A minibinder for a bacterial STAS/SEC14 domain-containing protein

The starting design is a helical minibinder of 94 residues that rests against a helix and neighbouring loops of its target, a bacterial STAS/SEC14 domain-containing protein. All structures and binding effects described here are inferred by computation, not observed in experiments.

Target sequence: MYQIERTPYGYKLTFAGKIDAPEMAQWAQEARQKLKSSPDEFGVVVDMAELAPLKPDAQQEMVGGQAAFREHGMVRSAVIVKDAVVKMQFLRLARESGIYKWERYIDASRHDDPESVARAWVVDEVDPDAALSA

Starting design: GLSEEEIEELKEEAREMFRSFRRELRENGEEEILEMLPDEVVEAQINFALEVGEDAVEASGEEDPEEQFRIVRRVARQVIRIYMRALRNYYRNQ

Predicted structure:
């Protein structure tokens, strides 16, 4: 399943369970429609804590939707993730789409409130990776 | 950085790692994991692993070309093994 929510900072996306290529394509189409009314610049929080690994064809559809968000003004994104395969998939997809410098990955198992950490990055540029570079 | 020849050498080593892994998966009948690893995904994953390795060289400040090569090789192999382990853990524990 997927959900697209408009928020004060931009959008919150949720992906959960097994998502095949047709369902991912449906998400990408709905996202393009909602983005017609997007702010000039905005942030995105992506909740993938319950997402199963994507098959290759579903990965291709996800990349198309990611590109739409970038094209409409997404300036920062934060991905809440639990599964190691899902994390590795999205780290690679972010590099392929050119968003990796402004995207952060938040391990849902290491945070009591991973959405709060995600919002802090997207809204306030509080980098969750800053302690790792010290 | 690494020369074009050095990068291609590392790519071929990584391709051999994936060939060996896929062979083992076939022998064990692990078709769900095999479906996640078509050639195009394997190539993309190798490119990603090398990019992580090159980032590690940059972060290290290492200037000796021989040590730069060793860092990229070590990090890329680690990234690939982490991915393979994650795939096995997910599908074997279902």
């Amino acid at each position: 399943m997927y959900q697209i929510e408009r928020t004060p900072y931009g959008y919150k996306l949720t992906f959960a369970g097994k998502i095949d290529a047709p369902e991912m394509a449906q998400w990408a189409q709905e996202a393009r429609q909602k983005l017609k009314s997007s702010p000039d610049e905005f942030g995105v929080v992506v909740d993938m804590a319950e997402l199963a690994p994507l098959k290759p064809d579903a990965q291709q559809e996800m990349v198309g939707g990611q590109a739409a968000f970038r094209e409409h003004g997404m300036v920062r994104s934060a991905v809440i993730v639990k599964d190691a395969v899902v994390k590795m998939q999205f780290l690679r997809l972010a590099r392929e789409s050119g968003i990796y410098k402004w995207e952060r990955y938040i391990d849902a198992s290491r945070h009591d409130d991973p959405e709060s950490v995600a919002r802090a990055w997207v809204v306030d540029e509080v980098d969750p990776d800053a302690a790792l570079s010290a | 950085g690494l020369s074009e020849e050095e990068i291609e050498e590392l790519k071929e080593e990584a391709r051999e790692m994936f060939r060996s892994f896929r062979r083992e998966l076939r022998e064990n009948g692990e078709e769900e994991i095999l479906e996640m690893l078509p050639d195009e995904v394997v190539e993309a994953q190798i490119n990603f692993a090398l990019e992580v390795g090159e980032d590690a060289v940059e972060a290290s400040g290492e200037e000796d070309p021989e040590e730069q090569f060793r860092i990229v090789r070590r990090v890329a192999r680690q990234v690939i093994r982490i991915y393979m382990r994650a795939l096995r853990n997910y599908y074997r524990n279902q």

Helix 2 of the binder and the following turn cover target residues L54 to P56. Helix 3 lies against target L91, R92 and R95, while helix 4 meets target P53, D83, A84, V85 and M88. Each candidate is built from, and compared with, the best design so far, called the incumbent. Substitutions always refer to the binder.

The first candidate is I82D, in helix 4, where the isoleucine has no lasting contact with the target. It is predicted to bind better and becomes the incumbent. The aspartate only grazes target M88, so the contacts do little to explain the gain.

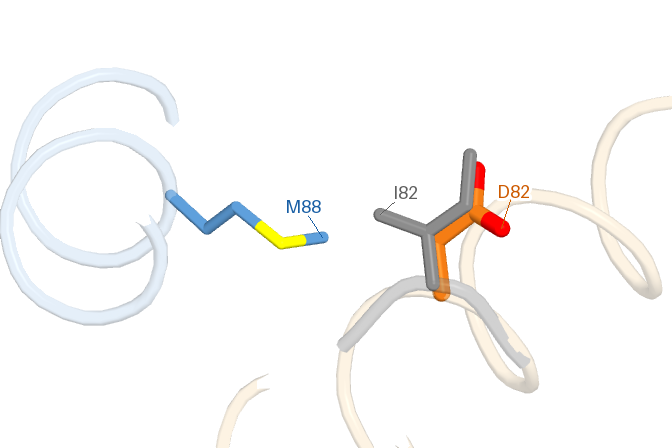
I82D near target M88, with the old side chain in gray, the new one in orange and target residues in blue. These views use one predicted model apiece and draw its polar contacts as dashes; the discussion ignores those that don't recur across predictions.

A14G removes a methyl group from helix 1, at a position that does not engage the target. Predicted binding is essentially unchanged, and A14 stays. The glycine also lies clear of the interface.

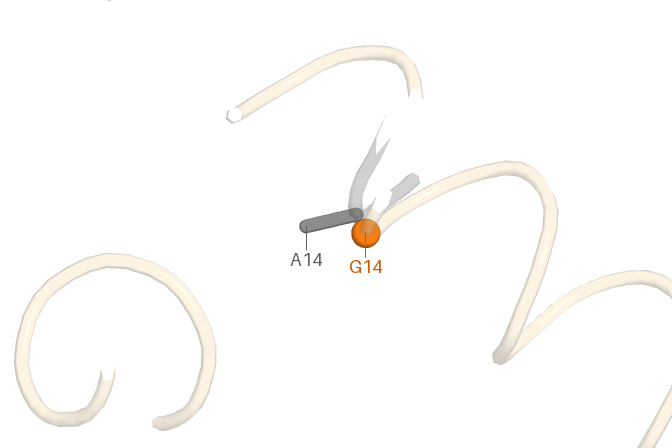
A14G, with no target residue close enough to be drawn.

Y91N shortens a helix 4 residue that just brushes target P53. The result is a large predicted loss, and Y91 is kept. The asparagine has no steady target contact, binder M36 leaves target L54 and K55, and binder Y90 leaves target D83. The tyrosine may therefore hold its neighbours in place despite touching so little itself.

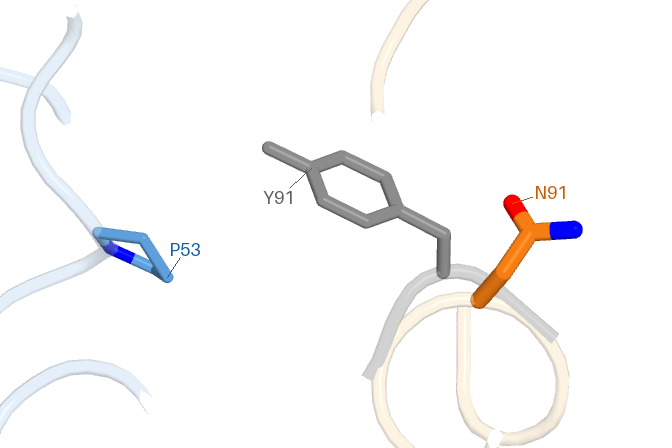
Y91N beside target P53.

F48I/A86R alters two helices. In helix 3, F48 lies against target L91, R92 and R95, and in helix 4, A86 sits on target A84. The candidate is predicted to bind far worse and is dropped. No reliable binding arrangement emerges. Isoleucine may cover less surface than the ring, or arginine may crowd the space held by alanine, but the effects cannot be separated.

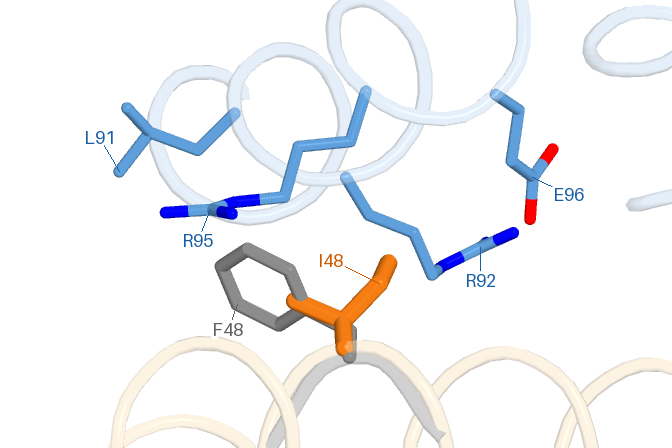
F48I, with the variant laid onto the earlier design's pose, near target L91, R92, R95 and E96.

In helix 2, E35L replaces a glutamate that forms a salt bridge with target K55. The prediction hardly moves, and the incumbent stands. Leucine gives up the bridge and only skims target P56, suggesting that this charge pair contributes little.

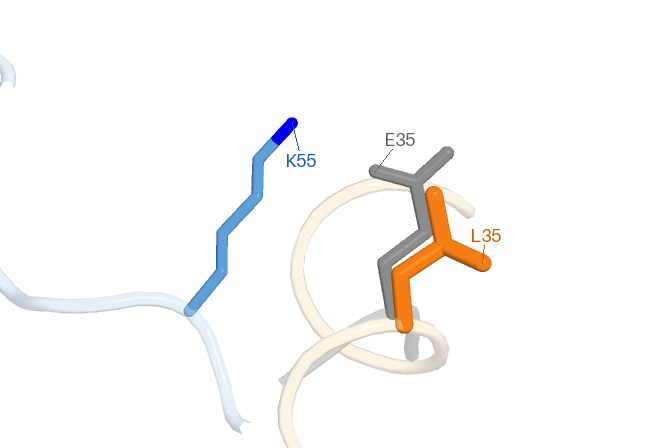
E35L beside target K55.

M36Y/A86G enlarges the helix 2 residue lying on target L54 and K55 and removes the methyl group facing target A84. A large predicted loss follows, so neither substitution is retained. Y36 reaches target P53 as well as L54 and K55, while G86 barely meets target V85. Binder E35, Y83 and Y90 gain packing against target K55, V85 and A52, respectively, but Y90 loses D83. Added contacts evidently need not mean a better fit. The ring may shift the interface, or glycine may loosen helix 4.

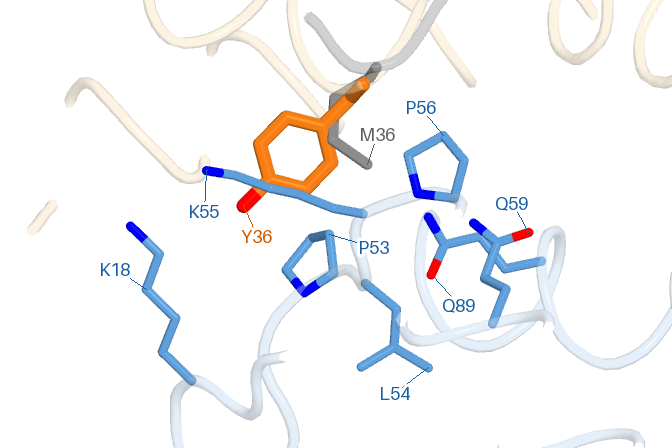
M36Y among target K18, P53, L54, K55, P56, Q59 and Q89.

F48M/Y83F exchanges the ring on target L91, R92 and R95 for a flexible chain, and removes the hydroxyl from a helix 4 tyrosine resting on target M88. This pair is predicted to bind worse and is set aside. F83 still rests on M88, whereas M48 keeps R92 and R95 but loses L91. Thinner hydrophobic coverage is a plausible cause, although the missing hydroxyl could also matter.

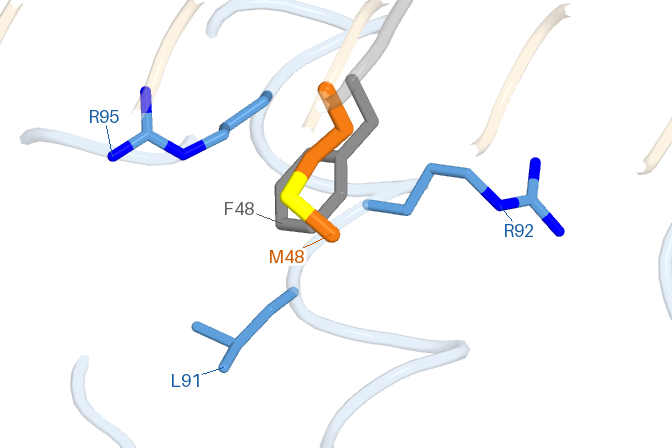
F48M beside target L91, R92 and R95.

V52A/D55Q changes two helix 3 residues near target R95, which the valine touches lightly and the aspartate holds in a salt bridge. Predicted binding falls, and the incumbent is unchanged. A52 of the binder makes no steady contact, and Q55 only grazes R95. Losing a negative charge beside the arginine probably costs something, though the smaller residue at 52 may share the blame.

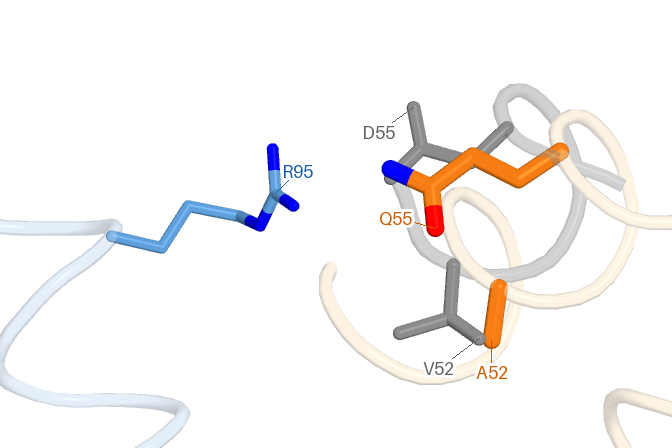
V52A/D55Q beside target R95.

Q45E puts a charge on the helix 3 residue that hydrogen-bonds to target R92. There is no appreciable predicted change, so Q45 remains. The glutamate lies along R92 and forms a salt bridge with it, but the cost of taking the charges out of water may offset their attraction.

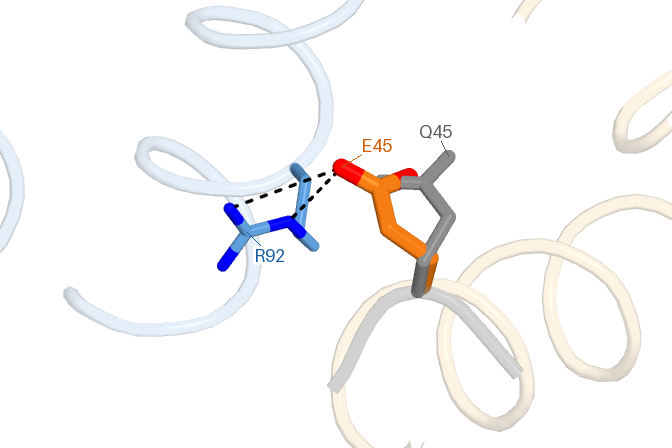
Q45E beside target R92.

V52E/E67R combines an acid in place of the valine brushing target R95 with a charge reversal in helix 4, at a position without target contact. The pair gives a predicted gain, and both substitutions enter the incumbent. E52 forms a salt bridge with R95 and a hydrogen bond with target Y100, while R67 stays off the interface. More negative charge around R95 is the likeliest explanation, but neither substitution is tested alone.

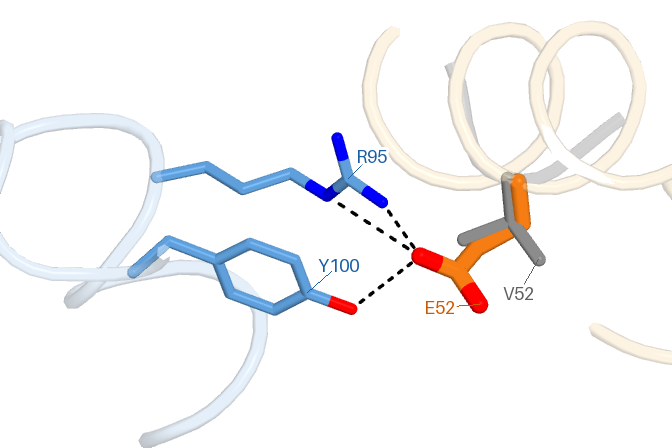
V52E with target R95 and Y100.

F48S/E52L replaces the ring against target L91, R92 and R95 together with the glutamate bonded to R95 and Y100. It is predicted to bind far worse and goes no further. Serine scarcely reaches the ring's former partners, leucine packs against L91 in place of the polar bonds, and binder Q45 loses its hydrogen bond to R92. Reduced packing and the lost charge may both contribute.

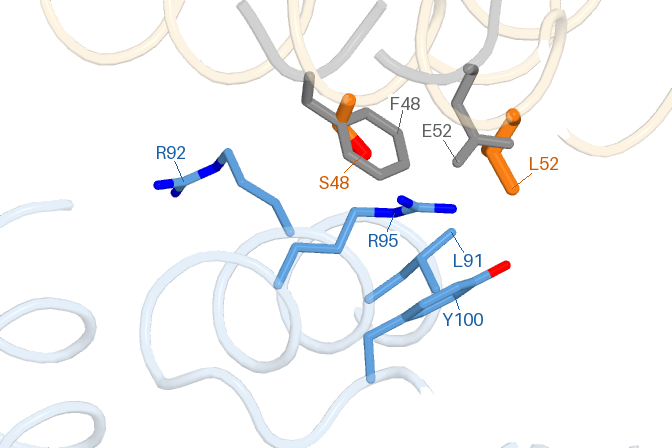
F48S/E52L among target L91, R92, R95 and Y100.

L87F enlarges the helix 4 residue that sits on target V85. The outcome is a predicted loss, and leucine is retained. Phenylalanine still meets V85, but binder M36 loses target L54, and a salt bridge appears between binder E32 and target K18. The bulkier ring may nudge helix 2 out of position.

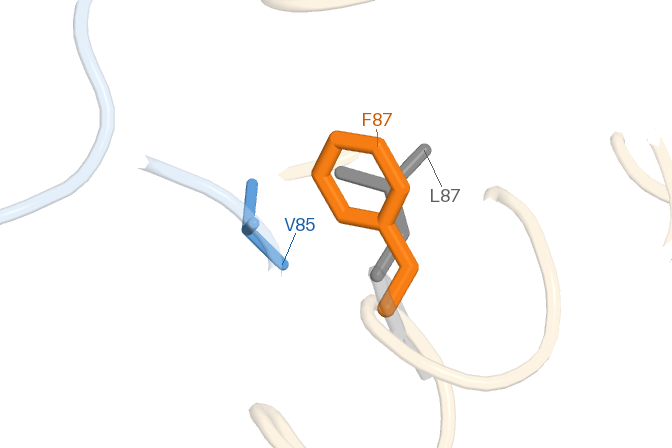
L87F against target V85.

Y90F removes the hydroxyl from the helix 4 tyrosine lying against target P53 and D83. The candidate is predicted to bind worse and is not adopted. Phenylalanine keeps the same partners, so the contacts do not explain the loss. The hydroxyl may suit the polar surroundings of D83, although no hydrogen bond is identified.

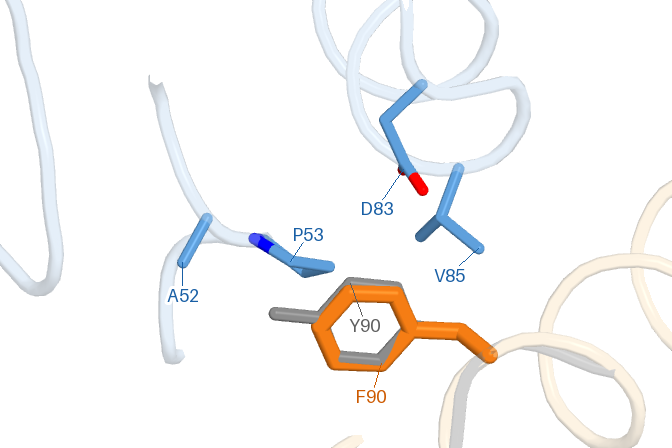
Y90F near target A52, P53, D83 and V85.

Y90V replaces that same tyrosine, on target P53 and D83, with a short branched residue. The predicted loss is large, and Y90 stays. The complex can no longer be modelled with confidence. Valine probably cannot span the two target loops as a ring can, and it is also less favorable in a helix.

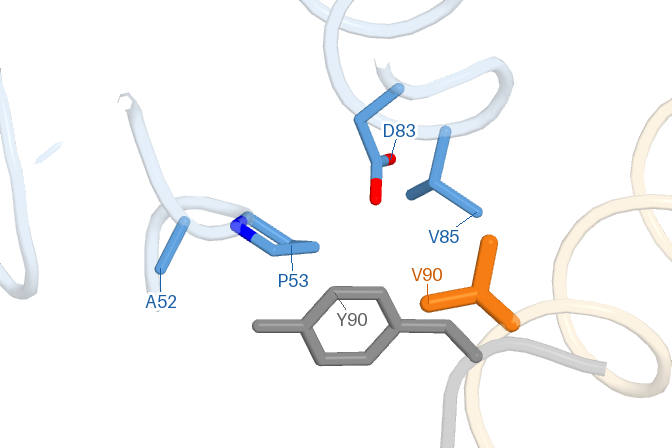
Y90V near target A52, P53, D83 and V85.

F48M/L87Y changes both the phenylalanine on target L91, R92 and R95 and the leucine on target V85. Binding is predicted to be far worse, and the pair is discarded. The binder finds no dependable placement. Less coverage at 48 and excess bulk at 87 would fit the earlier candidates, but their shares here are unknown.

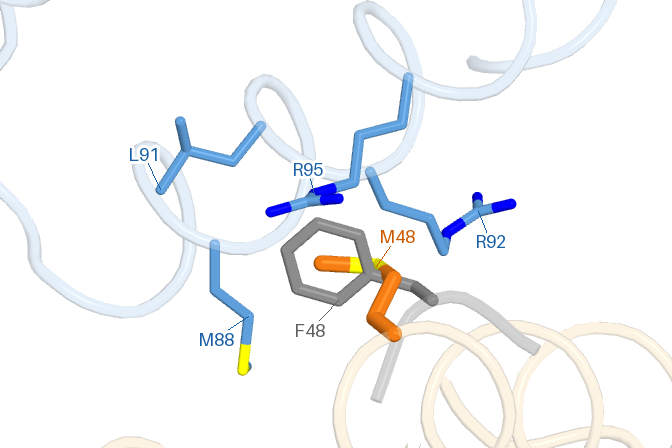
F48M near target M88, L91, R92 and R95.

Q45W places a large aromatic residue where glutamine hydrogen-bonds to target R92. This candidate is predicted to bind better and takes over as incumbent. Tryptophan spreads across target M88, Q89 and R92. Binder D82 now packs against M88, while binder Y83 gains packing with V85 and a hydrogen bond to Q89. Since glutamate at 45 makes no difference, broad surface coverage seems more useful here than charge pairing.

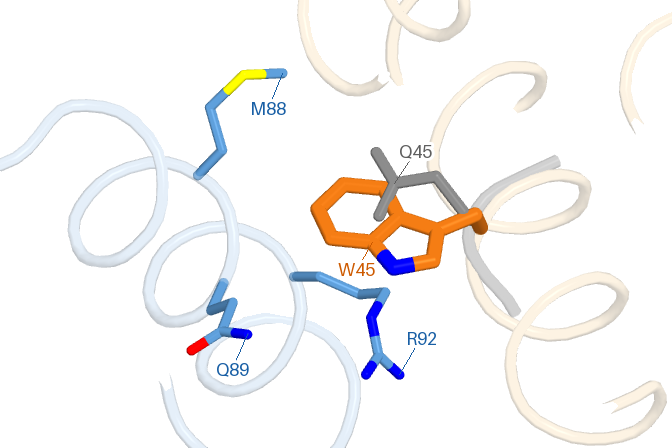
Q45W against target M88, Q89 and R92.

L87Y, now on its own, replaces the leucine on target V85. It brings a large predicted loss and is rejected. Tyrosine keeps V85, and binder E32 and M36 gain contacts with target K18 and P53, respectively. However, binder D82 loses M88, and Y83 loses both V85 and its hydrogen bond to Q89. As with phenylalanine, an oversized side chain appears to disturb the surrounding fit.

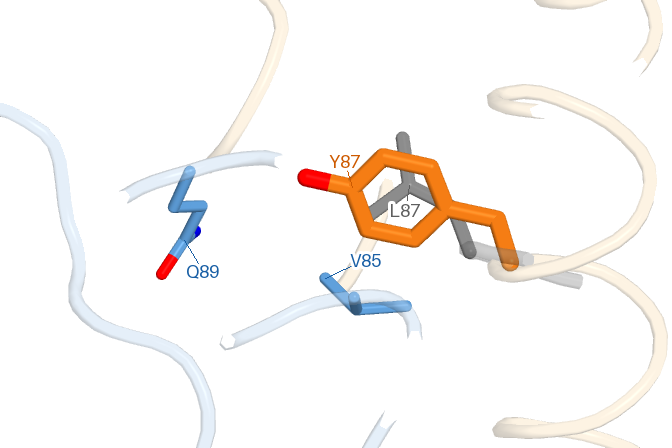
L87Y near target V85 and Q89.

D82L swaps the aspartate now resting against target M88 for a hydrophobic residue. Predicted binding is about the same, so D82 is kept. Leucine also rests against M88. In this background the position does not seem to need a charge, and the earlier gain from I82D remains unexplained.

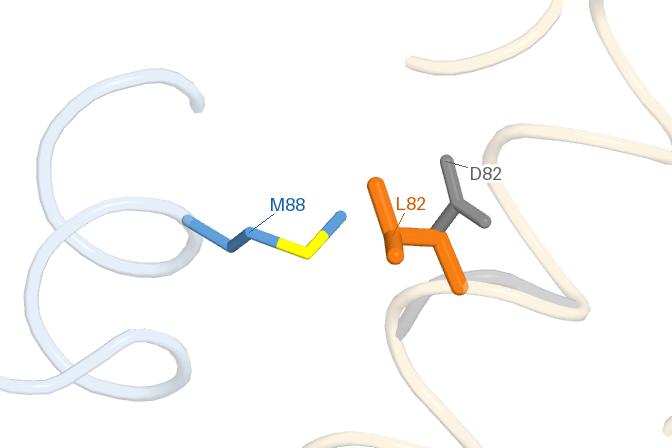
D82L against target M88.

E35R reverses the charge of the glutamate paired with target K55. The candidate is predicted to bind about as well as the incumbent, which stays in place. Arginine loses the salt bridge and just brushes target P56. Like leucine, it suggests that this position tolerates varied chemistry.

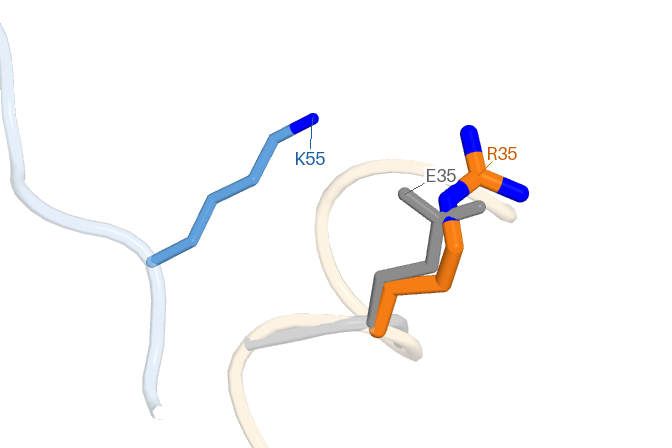
E35R beside target K55.

The best design overall carries Q45W/V52E/E67R/I82D. It is predicted to bind far better than the starting design, and its interface is modelled with confidence. In this model E52 keeps its salt bridge with target R95, although the hydrogen bond to Y100 is not retained.

Final design: GLSEEEIEELKEEAREMFRSFRRELRENGEEEILEMLPDEVVEAWINFALEEGEDAVEASGEEDPERQFRIVRRVARQVIRDYMRALRNYYRNQ

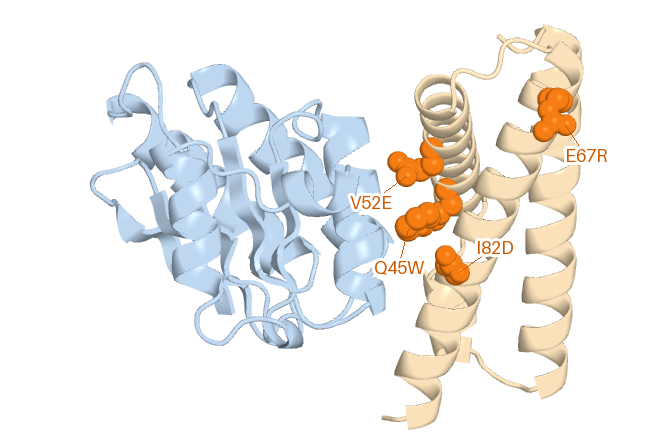
The whole final complex, with the target in pale blue, the binder in pale orange and side chains that differ from the start as orange spheres.

For this target, the predictions favor broad aromatic packing along its helix, with binder W45 over M88, Q89 and R92, and binder F48 over L91, R92 and R95. They also favor acids around target R95, supplied by binder E51, E52 and D55. The evidence for F48, E52 and D55 comes from paired substitutions, and E51 is untested. In helix 4, the preferred residues are leucine at 87 against target V85, tyrosine at 90 against target P53 and D83, and tyrosine at 91, apparently as a support. Binder M36, Y83 and A86 complete the fit, though none is varied alone.

The predictions argue against aromatic rings at binder position 87, against removing the hydroxyl or ring at 90, and against shrinking 91 to asparagine. Every candidate that replaces F48 or A86 is also expected to bind worse. Binder position 35 accepts varied side chains, and 82 takes aspartate or leucine about equally well. Charge pairing with target K55 or R92 offers little predicted benefit.